Designing an antibody Fv against the RhoGAP domain of srGAP1

Target, the RhoGAP domain of mouse srGAP1 (UniProt Q91Z69): GRRNSHARHQDSGQVIPLIVESCIRFINLYGLQHQGIFRVSGSQVEVNDIKNSFERGENPLSDEQSNHDINSVAGVLKLYFRGLENPLFPKERFTDLISCIRIDNLYERALHIRKLLLTLPRSVLIVMRYLFAFLNHLSQYSDENMMDPYNLAICFGPTLMPVPEIQDQVSCQAHVNEIVKTIIIHHETIF

Starting Fv, numbered sequentially along each chain: VH: QVQLVQSGAEVKKPGASVKVSCKASGYTFTGYWMNWVRQAPGQGLEWMGDIYPGSGNTNYAQKFQGRVTMTRDTSISTAYMELSRLRSDDTAVYYCARDYSGYDEYYGMDVWGQGTTVTVSS VL: DIQMTQSPSFLSASVGDRVTITCRASQGIRDYLAWYQQKPEKAPKRLIYAASTLQSGVPSRFSGSGSGTEFTLTISSLQPEDFATYYCQQYKSYPWTFGQGTKLEIK

Predicted starting complex, target first:
Amino acid sequence: GRRNSHARHQDSGQVIPLIVESCIRFINLYGLQHQGIFRVSGSQVEVNDIKNSFERGENPLSDEQSNHDINSVAGVLKLYFRGLENPLFPKERFTDLISCIRIDNLYERALHIRKLLLTLPRSVLIVMRYLFAFLNHLSQYSDENMMDPYNLAICFGPTLMPVPEIQDQVSCQAHVNEIVKTIIIHHETIF
Amino acid sequence: QVQLVQSGAEVKKPGASVKVSCKASGYTFTGYWMNWVRQAPGQGLEWMGDIYPGSGNTNYAQKFQGRVTMTRDTSISTAYMELSRLRSDDTAVYYCARDYSGYDEYYGMDVWGQGTTVTVSS
Amino acid sequence: DIQMTQSPSFLSASVGDRVTITCRASQGIRDYLAWYQQKPEKAPKRLIYAASTLQSGVPSRFSGSGSGTEFTLTISSLQPEDFATYYCQQYKSYPWTFGQGTKLEIK
Repeated sequence: GRRNSHARHQDSGQVIPLIVESCIRFINLYGLQHQGIFRVSGSQVEVNDIKNSFERGENPLSDEQSNHDINSVAGVLKLYFRGLENPLFPKERFTDLISCIRIDNLYERALHIRKLLLTLPRSVLIVMRYLFAFLNHLSQYSDENMMDPYNLAICFGPTLMPVPEIQDQVSCQAHVNEIVKTIIIHHETIF
Repeated sequence: QVQLVQSGAEVKKPGASVKVSCKASGYTFTGYWMNWVRQAPGQGLEWMGDIYPGSGNTNYAQKFQGRVTMTRDTSISTAYMELSRLRSDDTAVYYCARDYSGYDEYYGMDVWGQGTTVTVSS
Repeated sequence: DIQMTQSPSFLSASVGDRVTITCRASQGIRDYLAWYQQKPEKAPKRLIYAASTLQSGVPSRFSGSGSGTEFTLTISSLQPEDFATYYCQQYKSYPWTFGQGTKLEIK
């Protein structure tokens, strides 16, 4: 028989954190119709319990037991991205991304956003593609969950693309929300 | 120092419209959801809807869908609620109330305006 | 819609008394519950959120408890400024709904 105890099967090169993948899978299964998802707060106790379980190497969302609160699972996902030392959209790209608002044609805007994002590490792009495909899918249930691309961008924009402290917070936040909305809507063009 | 100041009392006839204003100060107006809640005389509190001033996006309670319009003017940090085709049972005090921003979790409405009395009578 | 039912609707008590107000949800809302105090001619003021977390600046004589469908607001020793109407509010799902209120009056 073939005996090569040193051989390791190589992974696919995917770098989607287990906590991100697990939260998104859970919401896809149980939460697409949940009203106010990502806007309504989760239970602080449950959010912390889930987060701590993942930090211990456990996956509390992996079994068929589905008694976790959807708002709490959504809160864990937001907390993950808020806790990154480097935001998902890197601060050094902020000015260039925001300037894409000046492009009136939405298809051309999406193509310019794509061009800027393609300069990012592959591991970051994989997470972005996964997240934004999910957010777009979720928004297709907006008649039931009340979370269209505009609402999702409001709830996620500040977390994903924080406005640098030296920038005008008020005006930049509106632009961040518009860029994030554009990415949700046009994710297939961008990724 | 966070404050919401609403426009003055209104007396209206049935079939008219009313537009109540809510001026915000002491915080980043465009970063927090603004709710509208009403209270009929001797009655409890009733949620009407909300608006996110940064984008203008709104969510309306089904009871008011088609009669309520919520807007804002970000240049003066002011939210508006307009209720049309008024009836006598729309007589109430109308409140604006801020909830947490997208960074903070929603835990109810932490700052309220002083209220605007709207009286609908023939 | 999630219905919120408070009891009692009316309560008469003396300064120094211990008072308990209850709130029941028509379906489980975990701890997605806030308590408000409203004095005559004034806007509501949030006292408690997440069922049991006291708002900063609210006196420690106020406390909240419960989860699921049953909740209580307790005032351990009534003060003159505590005579008001109290409302619970669920924020588990749209539309946000309030209890009908509990009016607390001086005996």

All structures described here, and every gain, loss or lack of change in binding, were computed rather than measured.

1. The first candidate carried VH S101W+E105G in CDR-H3. The starting Fv had no reliable placement on the target, so the old residues had no contacts to assign. Predicted binding remained just as poor. The candidate could not be placed reliably either, and the starting Fv stayed as the working design.

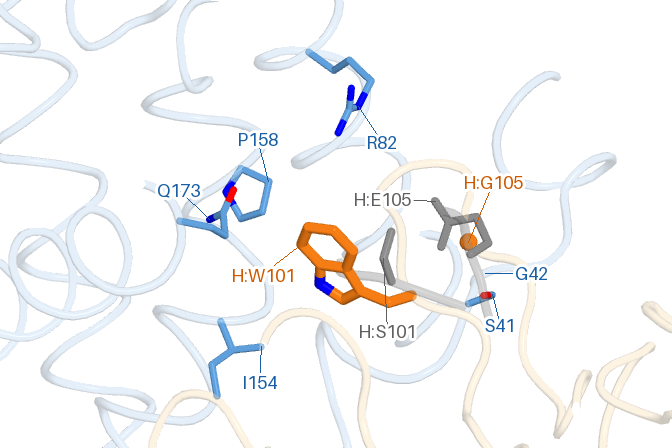
VH E105G and S101W are shown with target Ser41, Arg82, Ile154 and Pro158, with old side chains in gray, new ones in orange and target residues in blue. In every panel, a dashed line is a polar contact in that particular model; the text follows the consensus of the predictions, so the two can differ.

2. VH W33T+Y103L and VL R30H replaced two aromatic residues and an arginine, none with a known target partner. The result was an equally poor predicted binder. Its position on the target was still uncertain, and the mutations were dropped.

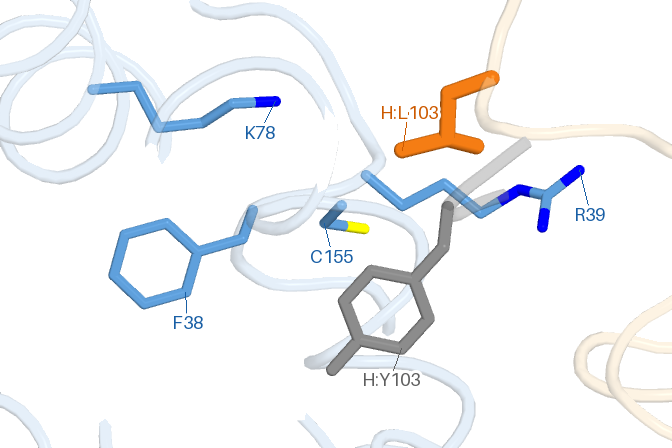
VH Y103L is shown with target Phe38, Arg39, Lys78 and Cys155, with the old binder superimposed on the new pose.

3. VH N59Q+D104I lengthened an amide in CDR-H2 and exchanged a CDR-H3 acid for a hydrophobic residue, again with no defined contacts beforehand. There was neither a predicted gain nor a loss. No convincing interface emerged, so the working design stood.

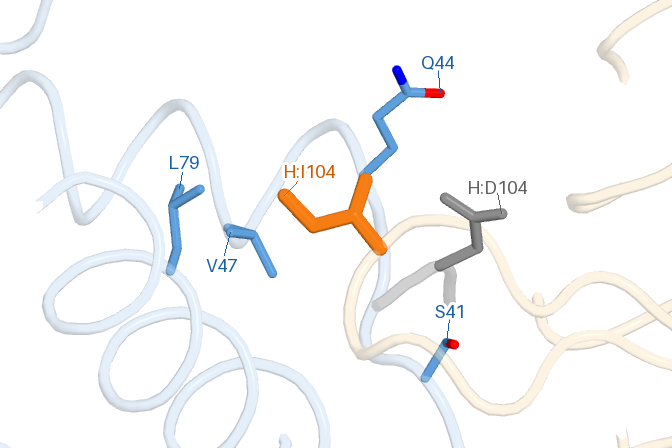
VH D104I appears with target Ser41, Gln44, Val47 and Leu79, with the old binder overlaid on the new pose.

4. VH D104Q+Y106S removed a charge and an aromatic ring from CDR-H3, whose partners were still unknown. Predicted affinity stayed at the same low level. The binding geometry remained unresolved, and this pair was also set aside.

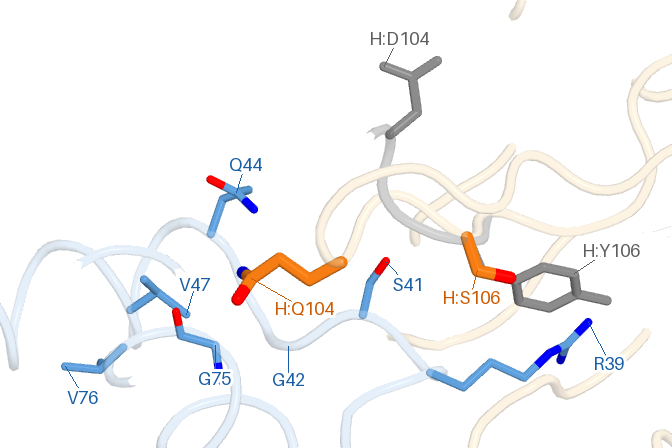
VH D104Q+Y106S is shown with target Arg39, Ser41, Gln44 and Gly75, with the old binder fitted onto the new pose.

5. VH Y103L+D104Q+E105G and VL Y94W removed two adjacent acids and a ring from CDR-H3 and enlarged an aromatic residue in CDR-L3. The old residues had no assignable contacts. This candidate was expected to be a far stronger binder and became the working design. In the now well-defined complex, VH Leu103 lay against target Pro158, the VH Gln104 backbone hydrogen-bonded to target Ser41, and VH Gly105 grazed target Arg39 and Ser41. VL Trp94 covered target Gln35, Gly36 and Arg39. Its broad ring plausibly suited this target loop, while a less acidic, more flexible CDR-H3 could settle alongside. Only VL Y94W was entirely new, but the VH mutations had never been combined, so none could take sole credit.

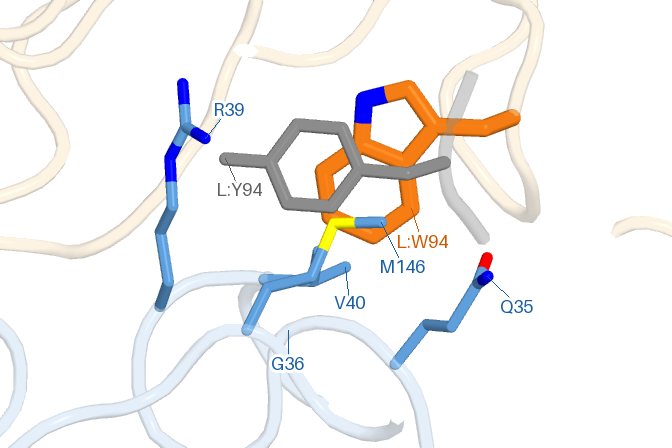
VL Y94W is shown with target Gln35, Gly36, Arg39, Val40 and Met146.

6. Next came VH S101W+Q104T+Y106S. VH Ser101 had touched and hydrogen-bonded to target Arg39, the VH Gln104 backbone had bonded to target Ser41, and the VH Tyr106 backbone to both. A large predicted gain followed, and all three mutations were kept. VH Trp101 rested on target Arg39 and Cys155. VH Thr104 hydrogen-bonded to target Ser41, contacted Gly75 and Leu79, and bonded through its backbone to Lys78. VH Ser106 paired its backbone with those of target Arg39 and Ser41, while VH Leu103 lost its contact with target Pro158. Short polar side chains may have let CDR-H3 align more closely with the target loop, although their contribution was not separated from the tryptophan's.

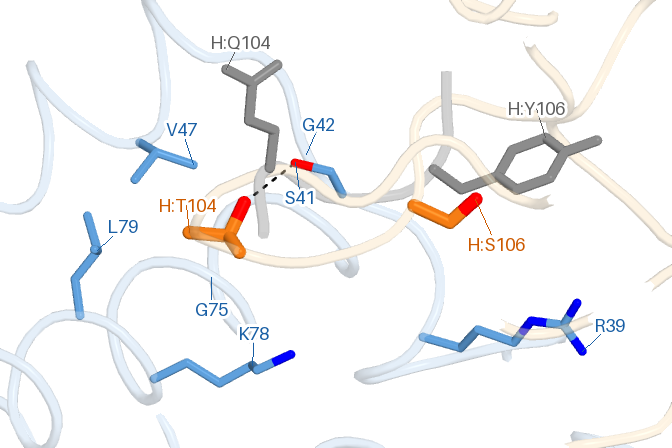
VH Q104T+Y106S appears with target Arg39, Ser41, Gly75, Lys78 and Leu79, with the old binder superimposed on the new pose.

7. VH G31S+G102D replaced two glycines, in CDR-H1 and CDR-H3, that had no persistent contact with the target. Predicted affinity increased, and this became the working design. Neither new residue engaged the target steadily. Elsewhere, VH Thr28, Trp33 and Trp101 gained contacts with target Val170, Cys155 and Ile154, respectively, while VH Trp101 left target Arg39 and VH Thr104 lost its Gly75 contact and Lys78 bond. Replacing glycine restricts a backbone, so the benefit may have come through loop shape.

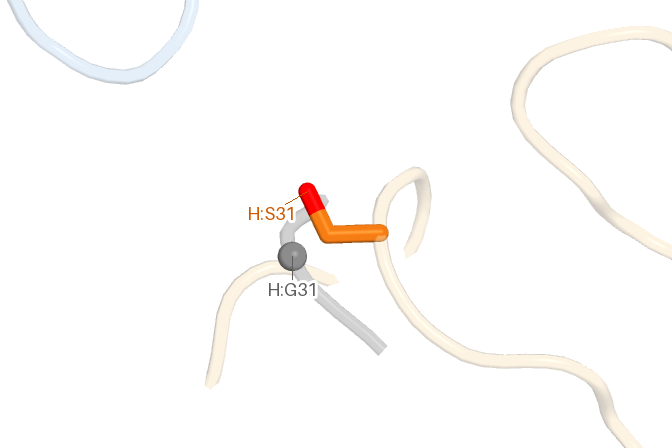
VH G31S is shown with no target residue near enough to draw.

8. VH Y52I+S55Y+L103D was combined with VL D31N+Y32Q. VH Tyr52 and Ser55 had contacted target Ile154 and Tyr150, respectively. VH Leu103 had lain against target Arg82 and Pro158, with its backbone bonded to Lys78. VL Asp31 had brushed target Ser43, while VL Tyr32 had sat against target Val40, Asp69 and Asn71 and hydrogen-bonded to the last two. The candidate was a far poorer predicted binder and was discarded. It no longer had a reliable placement. Removing two interface tyrosines was a plausible cause, but with five mutations the blame could not be assigned.

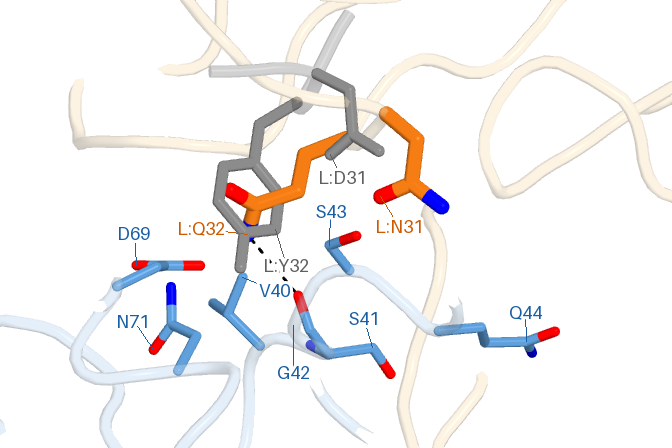
VL D31N+Y32Q is shown with target Val40, Ser43, Asp69 and Asn71.

9. VH S31Y+Y100E and VL W96Y altered three residues that had no lasting target contacts. Predicted affinity decreased sharply, leaving the working design unchanged. VH Tyr31 reached target Gln173 and bonded to the Gln169 backbone. VL Tyr32 gained contacts with target Ser41 but lost its bond to Asn71, VH Trp33 lost target Cys155, and VH Ser106 traded packing against target Arg39 for a hydrogen bond to its backbone. These indirect changes may have outweighed anything the new VH tyrosine offered.

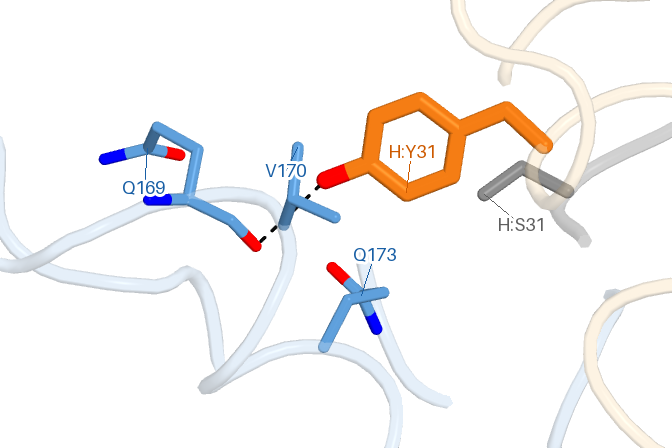
VH S31Y appears with target Gln169, Val170 and Gln173.

10. VH S55G+W101D+L103M changed three contacting residues. VH Ser55 had touched target Tyr150, VH Trp101 target Ile154 and Cys155, and VH Leu103 target Lys78, Arg82 and Pro158. Predicted binding was about the same, and the candidate was not adopted. VH Gly55 and Met103 only skimmed target Tyr150 and Arg82, respectively, and VH Asp101 made no steady contact. The Fv shifted, taking VH Trp33 and Tyr52 off target Ile154. VH Thr28 now bonded to the target Val170 backbone and lay against Gln173 and Ala174, which may have offset the lost packing.

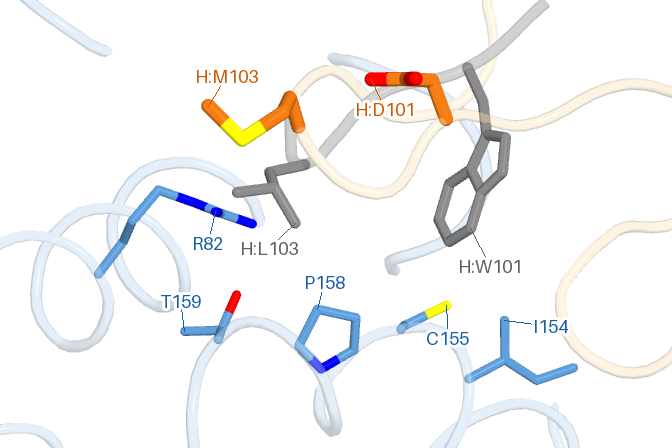
VH W101D+L103M is shown with target Arg82, Ile154, Cys155, Pro158 and Thr159.

11. VH Y100E and VL W96Y were tried without VH S31Y. Neither original aromatic residue had held the target steadily. The outcome was a large predicted loss, and the pair was rejected. The new residues also lacked steady contacts, yet VH Trp33 again lost target Cys155, this time gaining Asn151, and VL Tyr32 again lost its bond to target Asn71. The pair alone was therefore enough to do harm in this background, perhaps by altering how the binding loops were supported.

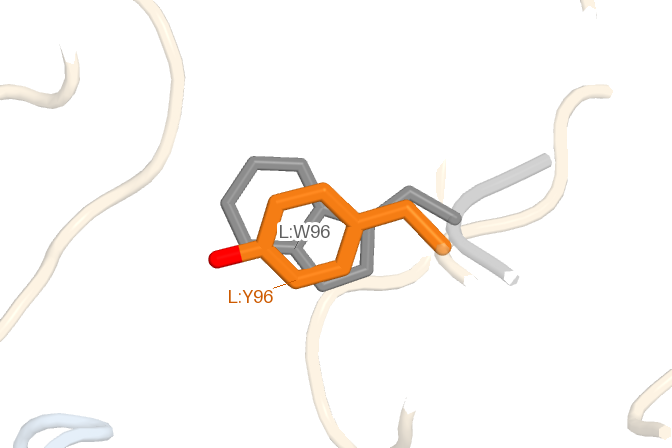
VL W96Y is shown without target residues, as none lies close enough.

12. VH Y100E was then combined with VL S93N+W96Y. Of the old residues, only VL Ser93 had reached the target, lightly, at Gln35. This candidate was expected to be a weaker binder than the working design and was not kept. VL Asn93 retained the faint contact, VL Tyr96 grazed target Arg39, and VH Glu100 had no steady partner. These contacts did not explain the loss.

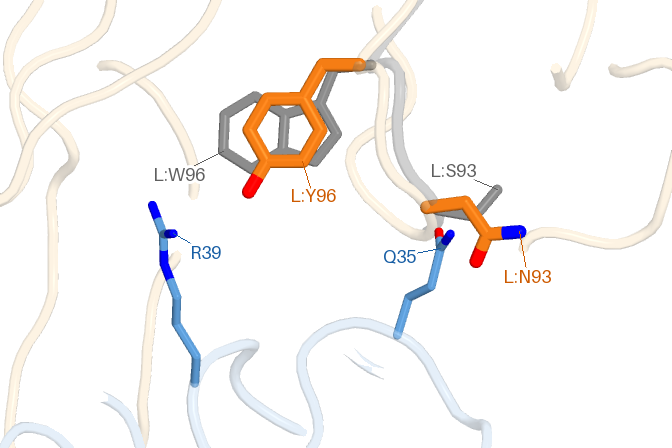
VL S93N+W96Y appears with target Gln35 and Arg39.

13. VH N59Q+A61D+Q62R+Y100E and VL W96Y joined the same pair to one CDR-H2 mutation and two framework mutations. Only VH Asn59 had made a steady contact, with target Met146. The candidate was a slightly better predicted binder, and all five mutations entered the working design. VH Gln59 lightly touched target Arg39 and Met146, while the other four made no lasting contact. VH Trp101 regained target Arg39, and VL Trp94 lost target Met146. The three added mutations apparently compensated for a previously harmful pair, though the contacts did not reveal how.

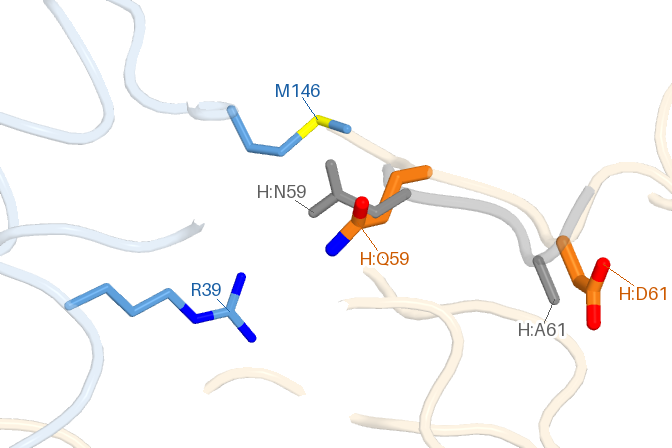
VH N59Q+A61D is shown with target Arg39 and Met146.

14. VH R62K+S106T made two conservative exchanges. VH Arg62 had no steady target partner, whereas VH Ser106 had paired backbone to backbone with target Arg39 and Ser41. Predicted affinity decreased greatly, and the working design was retained. VH Lys62 made no steady contact. VH Thr106 still bonded to both target residues but kept the backbone pairing only with Arg39. VH Thr104 lost a hydrogen bond to target Ser41 and its contact with Gln44, and VH Trp101 left target Arg39, although VL Tyr32 and Trp94 gained target Ser41 and Met146, respectively. Threonine branches next to the backbone and may have distorted CDR-H3, but its effect was not isolated.

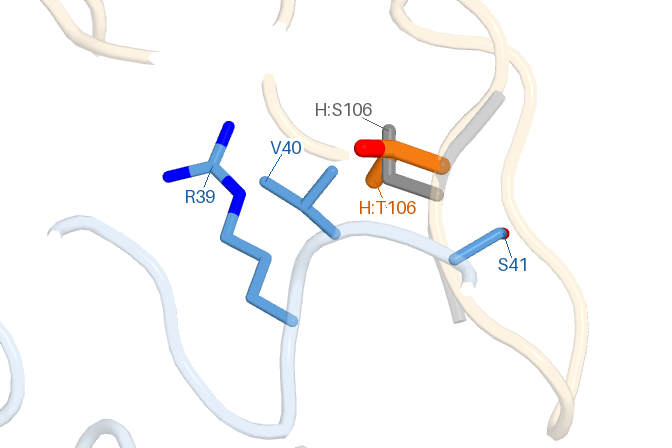
VH S106T appears with target Arg39, Val40 and Ser41.

The best design overall was candidate 13, a far better predicted binder than the starting Fv: VH: QVQLVQSGAEVKKPGASVKVSCKASGYTFTSYWMNWVRQAPGQGLEWMGDIYPGSGNTQYDRKFQGRVTMTRDTSISTAYMELSRLRSDDTAVYYCARDEWDLTGSYGMDVWGQGTTVTVSS VL: DIQMTQSPSFLSASVGDRVTITCRASQGIRDYLAWYQQKPEKAPKRLIYAASTLQSGVPSRFSGSGSGTEFTLTISSLQPEDFATYYCQQYKSWPYTFGQGTKLEIK

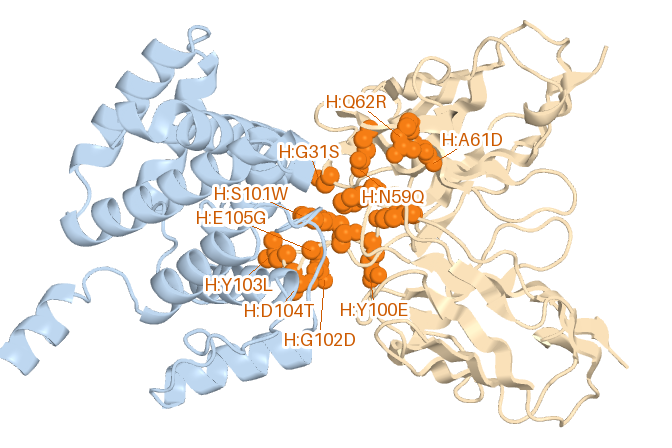
The whole final complex is shown with the target in pale blue, the binder in pale orange and side chains that differ from the start as orange spheres.

The predictions favored a binder built around the target loop from Gln35 to Ser41. Target Arg39 formed salt bridges with VH Asp50 and Asp99, neither of which was varied, and was flanked by VH Trp33, VH Trp101 and VL Trp94. Target Ser41 was held by hydrogen bonds from VH Thr104, Tyr107 and the Ser106 backbone. The favored VH 104 to 106 stretch was small and uncharged: threonine, glycine and serine.

Around this center, the favored design kept VL Tyr32 against target Asp69 and Asn71, a positive VL Arg30 paired with target Glu46 and Asp69, and an aromatic VH Tyr52 on target Tyr150 and Ile154. Serine and aspartate at VH 31 and 102 were together preferred over glycines, while VH 55, 101 and 103 tolerated a joint change. The predictions argued against combinations that removed the interface tyrosines at VH 52 and VL 32 or put threonine at VH 106, and against VH Y100E with VL W96Y unless VH N59Q+A61D+Q62R accompanied them.